Scientist: A single tyrosine stands out at this site, on a helical surface it shares with methionines, a leucine and several basic residues. The target is an HPr domain-containing protein from Hungatella hathewayi.

The target sequence is MMEREVICGLPAGIHARTAVELYCLAKKYSGTMTLEHEGVCSNLLSMLDIMRLNVACGDKVRLAIQSPEETMAMEAIVNYIQGGQL

The starting minibinder is GISVKIFPLREDDDEIDVALSAEIETDKGKHSLFIVLMIDKENGTIDLVAAQDKNGDVVELAEKYDPSMSIEEIIRNAAEKYSEKV

Predicted structure:
Amino acid sequence: MMEREVICGLPAGIHARTAVELYCLAKKYSGTMTLEHEGVCSNLLSMLDIMRLNVACGDKVRLAIQSPEETMAMEAIVNYIQGGQL
Amino acid sequence: GISVKIFPLREDDDEIDVALSAEIETDKGKHSLFIVLMIDKENGTIDLVAAQDKNGDVVELAEKYDPSMSIEEIIRNAAEKYSEKV
Repeated sequence: MMEREVICGLPAGIHARTAVELYCLAKKYSGTMTLEHEGVCSNLLSMLDIMRLNVACGDKVRLAIQSPEETMAMEAIVNYIQGGQL
Repeated sequence: GISVKIFPLREDDDEIDVALSAEIETDKGKHSLFIVLMIDKENGTIDLVAAQDKNGDVVELAEKYDPSMSIEEIIRNAAEKYSEKV
């Protein structure tokens, strides 16, 4: 299992469009992937959970990944949340 | 027929993010679709952002609707657009 704290660099934060993009990215990987913001924990394989997380640009979030692919998944998801383009 | 559950997710000065869980009855049975909408307060449109099937497969969309369009019409249009892309 890998865990990291990430500062959101997405200019509009995590909202409808970016939540969909984050879900589609996470879906490429197997295992358990969660993102936490202010005590609210979201399953990255649930678009509804992601959209409810209410993350703004500059917010700190905690990403936890338990996967055979966790190194690759962590790199990709962290890059996206930090403002990288898919 | 159409059966729908509405999930209001996020609101700020410029937009409301909403998800719909729709059950659509056809001659071939029930179909489930999770639909992501963004209500654009500034422009007065309802933007169709994405649709997801029961298997978690997502199609990103870019349709815009007049606020007077019924939720049933929006769901039927989303299902049509989803079917065109899969």

How do they meet?

Colleague: The binder lays its strands across the target's A16, V20, M47, L48 and M51, while a loop reaches the target's R17, Y23 and K27. Every structure and shift in binding here is computed, not measured. Each trial changes the binder and is compared with the reference, the best design so far.

Scientist: What happens with V49Q+V58L+E60Q?

Colleague: It ranks far worse, with no reliable pose. In the reference, V49 rests against the target's A16 and R17, V58 against its Y23, C24 and M47, and E60 against its V20. A polar glutamine may suit the first patch poorly, but the changes can't be separated.

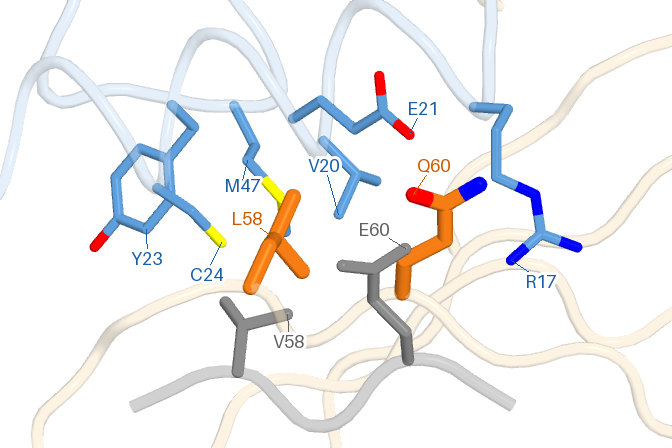
V58L and E60Q, laid onto the earlier pose, near target V20, Y23 and M47, with old side chains gray, new ones orange and target residues blue. Here and below, any dashes link polar atoms that lie close in one sampled model; a bond that most other predictions lack is treated as absent in the text.

Scientist: And L9V+S21E+K30I?

Colleague: Computed binding goes up, and this becomes the reference. On the first strand, V9 keeps leucine's contacts with the target's L48 and M51 and adds its R52. Positions 21 and 30 make no lasting contact either way. The binder's R10 and E15 now reach the target's H15, and R10 hydrogen-bonds to its N54, though F34 loses the target's L48. The gain may come from the binder settling differently.

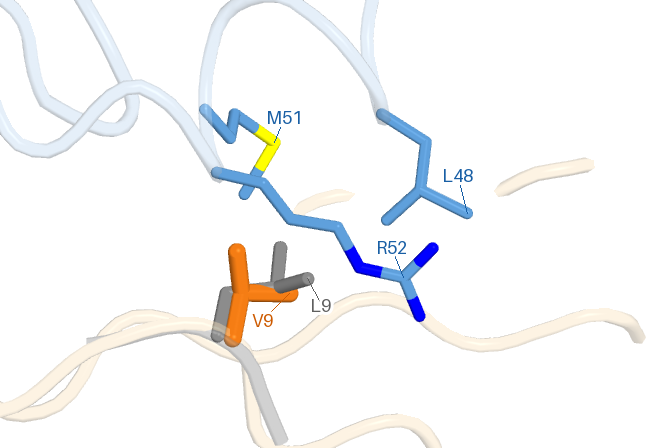
L9V beside target L48, M51 and R52.

Scientist: What about D57N+E60P, in the loop?

Colleague: Predicted affinity is lower. Position 57 only grazes the target's K27 either way, but proline gives up glutamate's contact with its V20. The binder's V36 also leaves that valine, and G56 loses a backbone hydrogen bond to the target's Y23. Proline may bend the loop unfavorably.

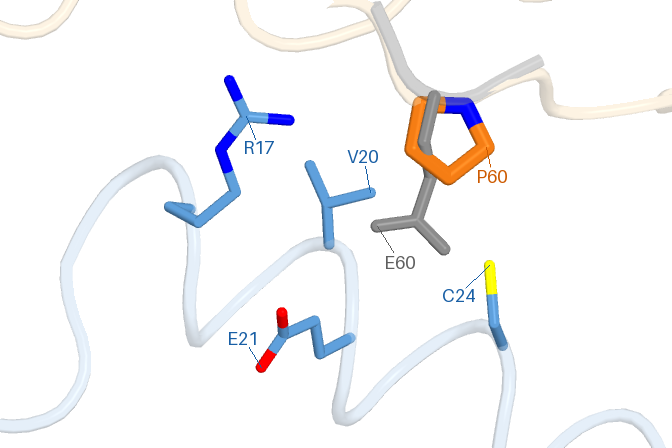
E60P near target R17, V20 and E21.

Scientist: How does P8F+V49L+E60D fare?

Colleague: It is predicted to bind more tightly and is carried forward. Where proline had no stable contact, F8 covers the target's L48, M51 and R52, taking over from V9. A broad ring plausibly suits those long side chains. The neighboring F7 and R10 gain hydrogen bonds to the target's R52 and I14. L49 keeps valine's partners, while the shorter D60 withdraws from the target's V20 and its like-charged E21. Any of these could contribute.

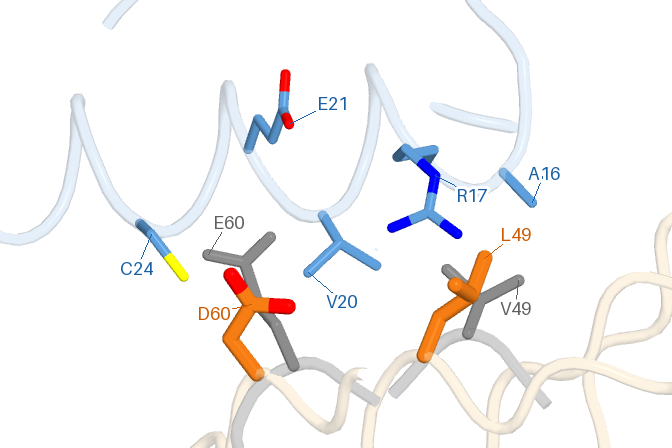
V49L and E60D near target A16, R17, V20 and E21.

Scientist: What does F34L+L49N do?

Colleague: Computed binding drops sharply, and no dependable pose emerges. The reference sets F34 against the target's M47 and L48, and L49 against its A16 and R17. Shrinking one and making the other polar probably costs nonpolar coverage.

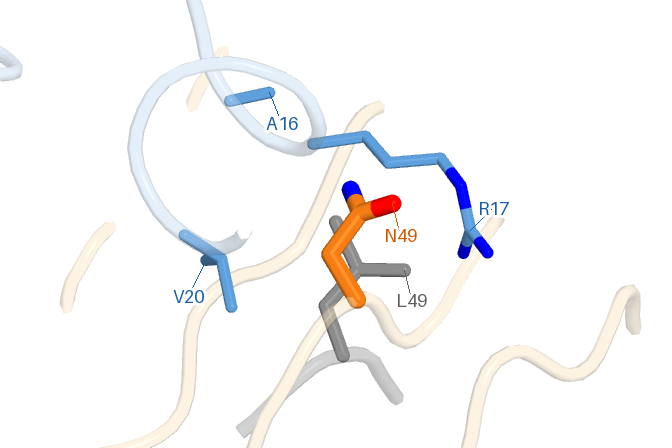
L49N near target A16, R17 and V20.

Scientist: And F8M+R10E+A50V?

Colleague: It ranks much worse, again with an uncertain pose. It removes the F8 ring, reverses the charge of a residue that hydrogen-bonds to the target's I14 backbone and N54, and enlarges an alanine lying against its V20 and M47. Each is a plausible cause.

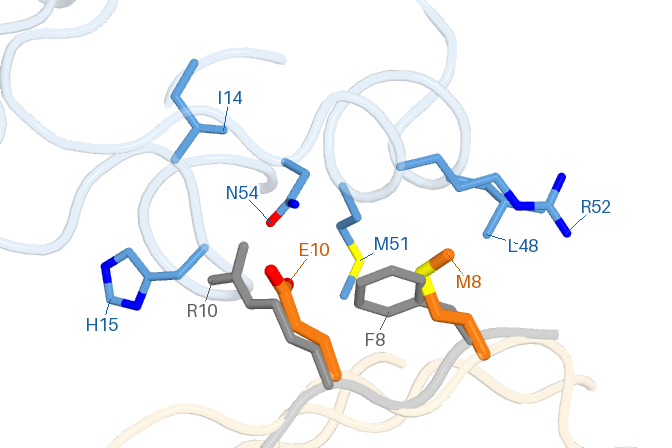
F8M and R10E, laid onto the earlier pose, near target I14, L48, M51 and N54.

Scientist: Suppose we take F8P+L48V+A50N?

Colleague: Predicted affinity is far lower. Proline loses phenylalanine's contacts, and the hydrogen bonds from F7 and R10 go too, perhaps because proline distorts the strand. N50 keeps the target's V20 but loses its M47, putting an amide on a greasy surface. The binder's position 48 has no steady partner before or after.

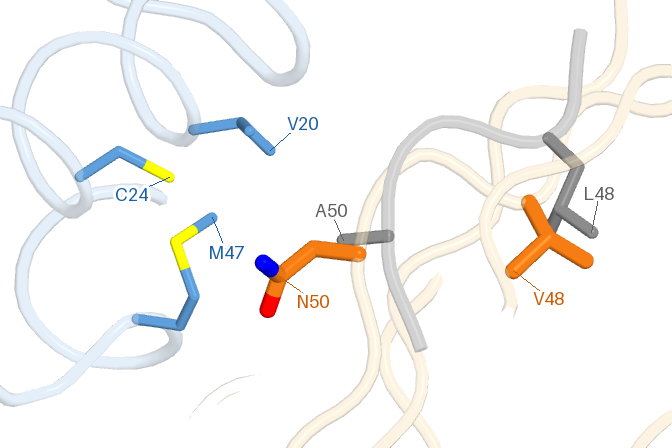
A50N and L48V near target V20, C24 and M47.

Scientist: What of F8I+G56L+V58L?

Colleague: It is predicted to bind more weakly. I8 holds the target's L48 and M51 but not its R52, and F7's hydrogen bond there disappears. In the loop, L56 loses glycine's backbone bond to the target's K27, and L58 loses valine's hold on its Y23 and M47. The loop may not accommodate the added bulk.

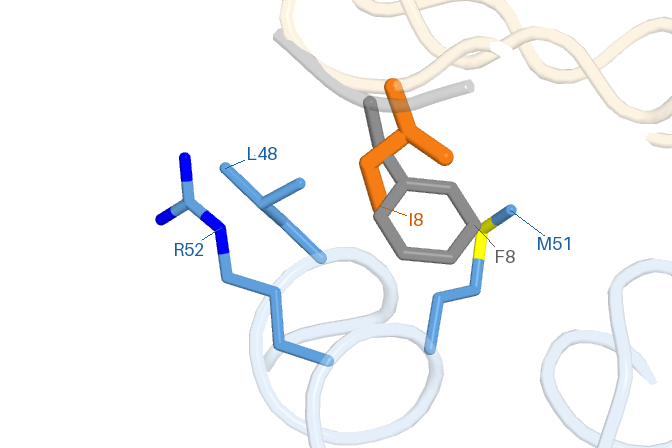
F8I beside target L48, M51 and R52.

Scientist: How about D47N+A50G?

Colleague: Computed binding goes down a long way. On the fourth strand, N47 gives up the salt bridge to the target's R17, while G50 loses its M47 and only brushes its V20. Glycine removes a methyl group from the interface and may also loosen the strand.

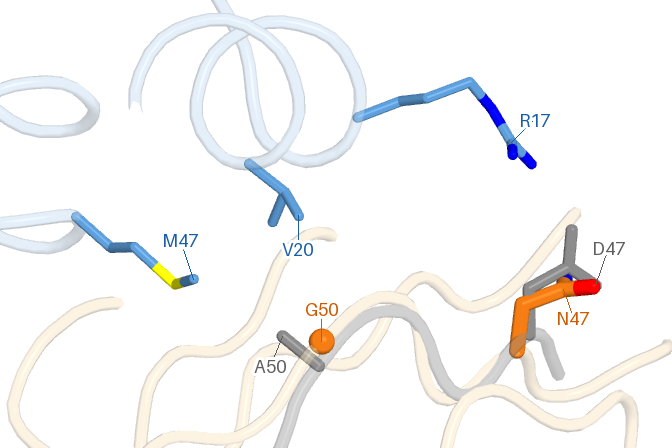
A50G and D47N near target R17, V20 and M47.

Scientist: And F7Y+F8N+Q52M?

Colleague: That one is predicted to bind much worse. Y7 stays on the target's L48 but loses the backbone bond to its R52. N8 retains just a faint touch on its M51, leaving that hydrophobic patch less covered. M52 trades glutamine's hydrogen bond to the target's Y23 for packing against Y23 and M47, with an effect that can't be separated from the others.

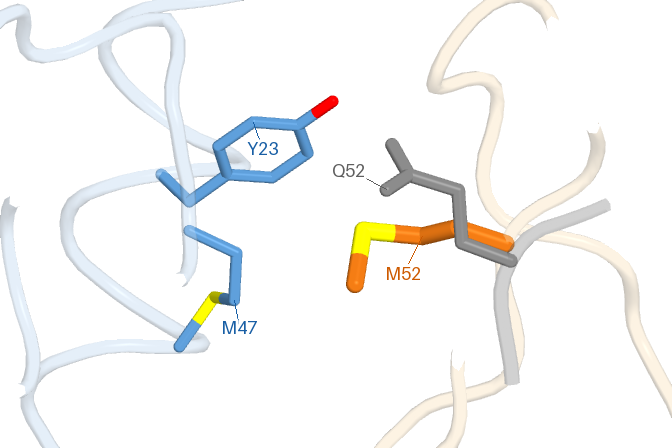
Q52M beside target Y23 and M47.

Scientist: What comes of Q52L+V86Q?

Colleague: Predicted affinity is far higher, making this the new reference. L52 also replaces the hydrogen bond with packing against the target's Y23 and M47. The binder's V36 gains that methionine as A50 leaves it, and R10 bonds to the target's L53 backbone. The terminal position 86 stays out of contact, so leucine is the likelier cause. The tyrosine seems more useful as a ring to lean on than as a polar partner, and methionine's similar contacts may have been outweighed by its companion changes.

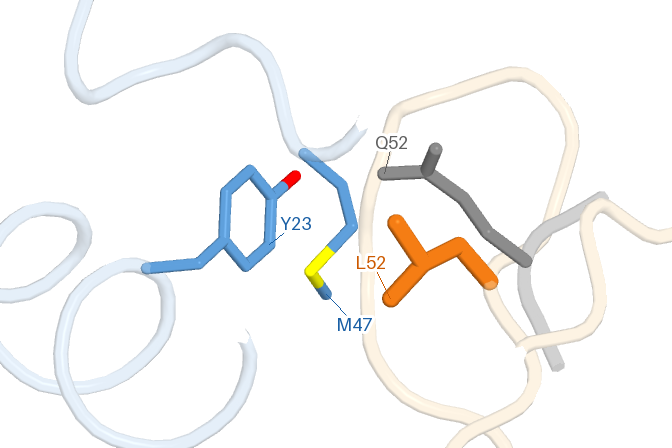
Q52L beside target Y23 and M47.

Scientist: What about T45I+D60P+A62D?

Colleague: It ranks far worse. None of these positions has a steady target contact before or after, and only E15's packing against the target's H15 is lost. The contacts don't explain so large a drop.

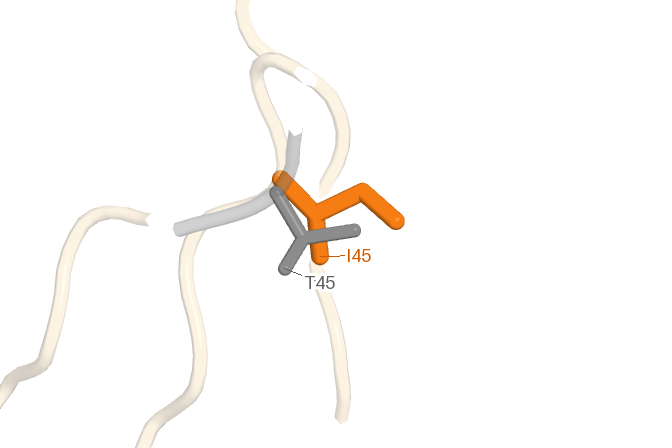
T45I, with no target residue close enough to be drawn.

Scientist: And E15D+D47Q?

Colleague: Computed binding goes down. E15 rests against the target's H15 and hydrogen-bonds to it, whereas aspartate, a carbon shorter, apparently can't reach. Q47 swaps the salt bridge to the target's R17 for a hydrogen bond.

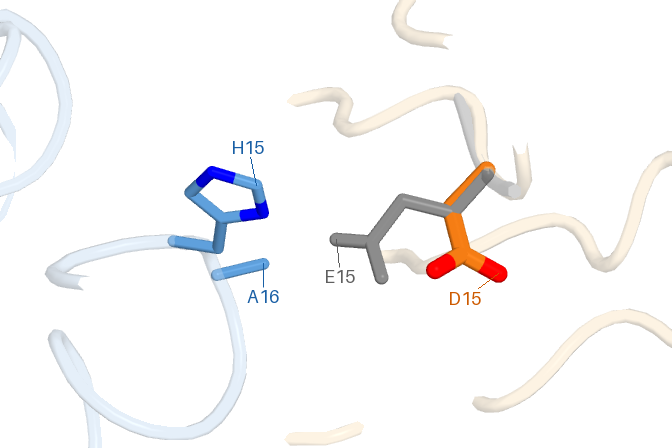
E15D near target H15 and A16.

Scientist: How does D47N+E80K compare?

Colleague: Predicted affinity is about the same, so the reference stays. N47 hardly touches the target's R17, and position 80, on the helix, has no stable contact. The binder's K64 no longer sits near that like-charged arginine, and D12 gains a hydrogen bond to the target's H15, which may compensate. The salt bridge looks dispensable, pointing to A50G and E15D as the likelier causes of those earlier drops.

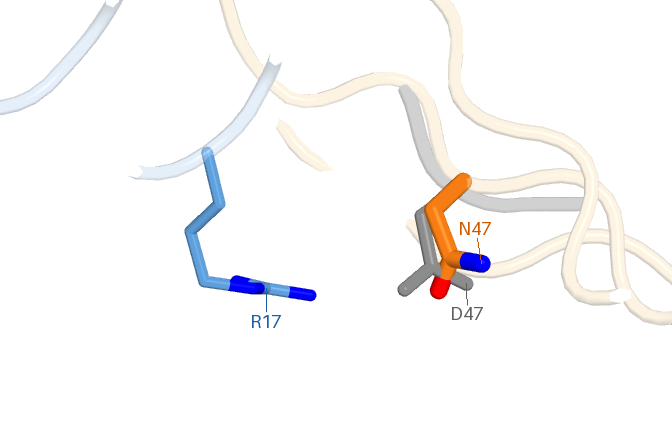
D47N near target R17.

Scientist: What happens with F7M+V18A+L49F?

Colleague: It is predicted to bind far more weakly. M7 still meets the target's L48, and position 18 skims its M51 either way. F49 loses the target's A16 and R17, which the binder's L48 now touches instead, suggesting that the ring doesn't fit and the strand shifts. F8 also comes off the target's L48, and A19 off its M51.

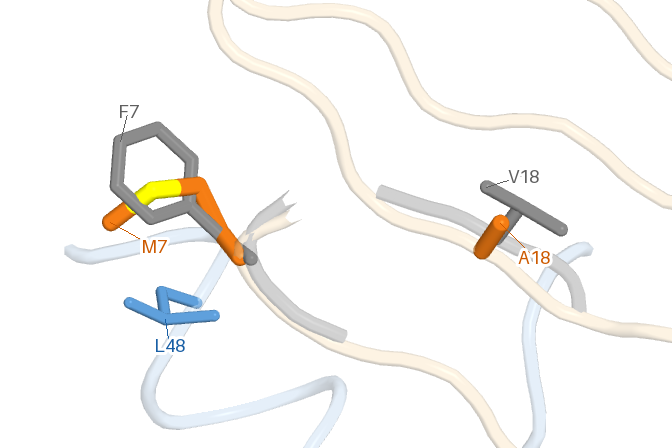
F7M and V18A near target L48.

Scientist: And F7Y+D17G+D47L?

Colleague: It ranks much worse. Y7 keeps the target's L48, while L47 loses the salt bridge to its R17. G17 gives up aspartate's packing and hydrogen bond at the target's A16. An acid accepting a bond from backbone at the start of a helix is a favorable arrangement, so that loss is a plausible cause, though it isn't isolated.

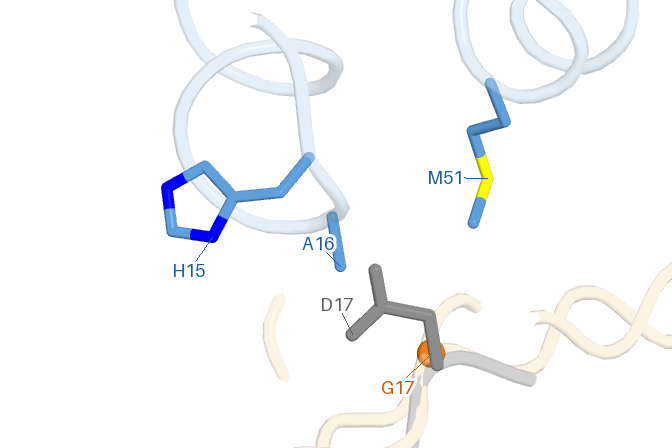
D17G near target H15, A16 and M51.

Scientist: Which design is best overall?

Colleague: The one combining L9V+S21E+K30I, P8F+V49L+E60D and Q52L+V86Q. It ranks far better than the start, with a confidently predicted interface.

Its sequence is GISVKIFFVREDDDEIDVALEAEIETDKGIHSLFIVLMIDKENGTIDLLAALDKNGDVVDLAEKYDPSMSIEEIIRNAAEKYSEKQ

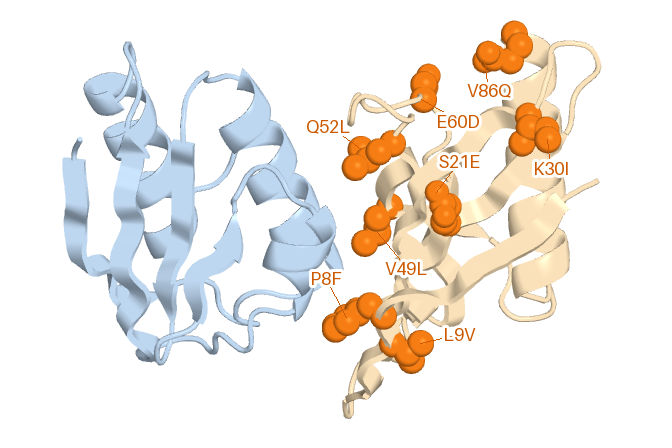
The final complex, target pale blue and binder pale orange, with side chains that differ from the start as orange spheres.

Scientist: So what does this target want from a binder?

Colleague: The predictions favor a nonpolar strand face, with F7, F8, F34 and V36 covering the target's M47, L48 and M51, and leucine at 52 against its Y23 and M47. They favor a medium aliphatic side chain at 49 and alanine at 50, by the target's A16, R17 and V20. At the rim, the best design keeps R10 and D17 bonded to target backbone and E15 long enough to reach its H15, while the D47 salt bridge appears optional.

They argue against polar residues at 8, 49 or 50, a ring at 49, glycine at 17 or 50, proline at 60 and added bulk at 56 and 58. Since every trial combines changes, each preference remains an inference.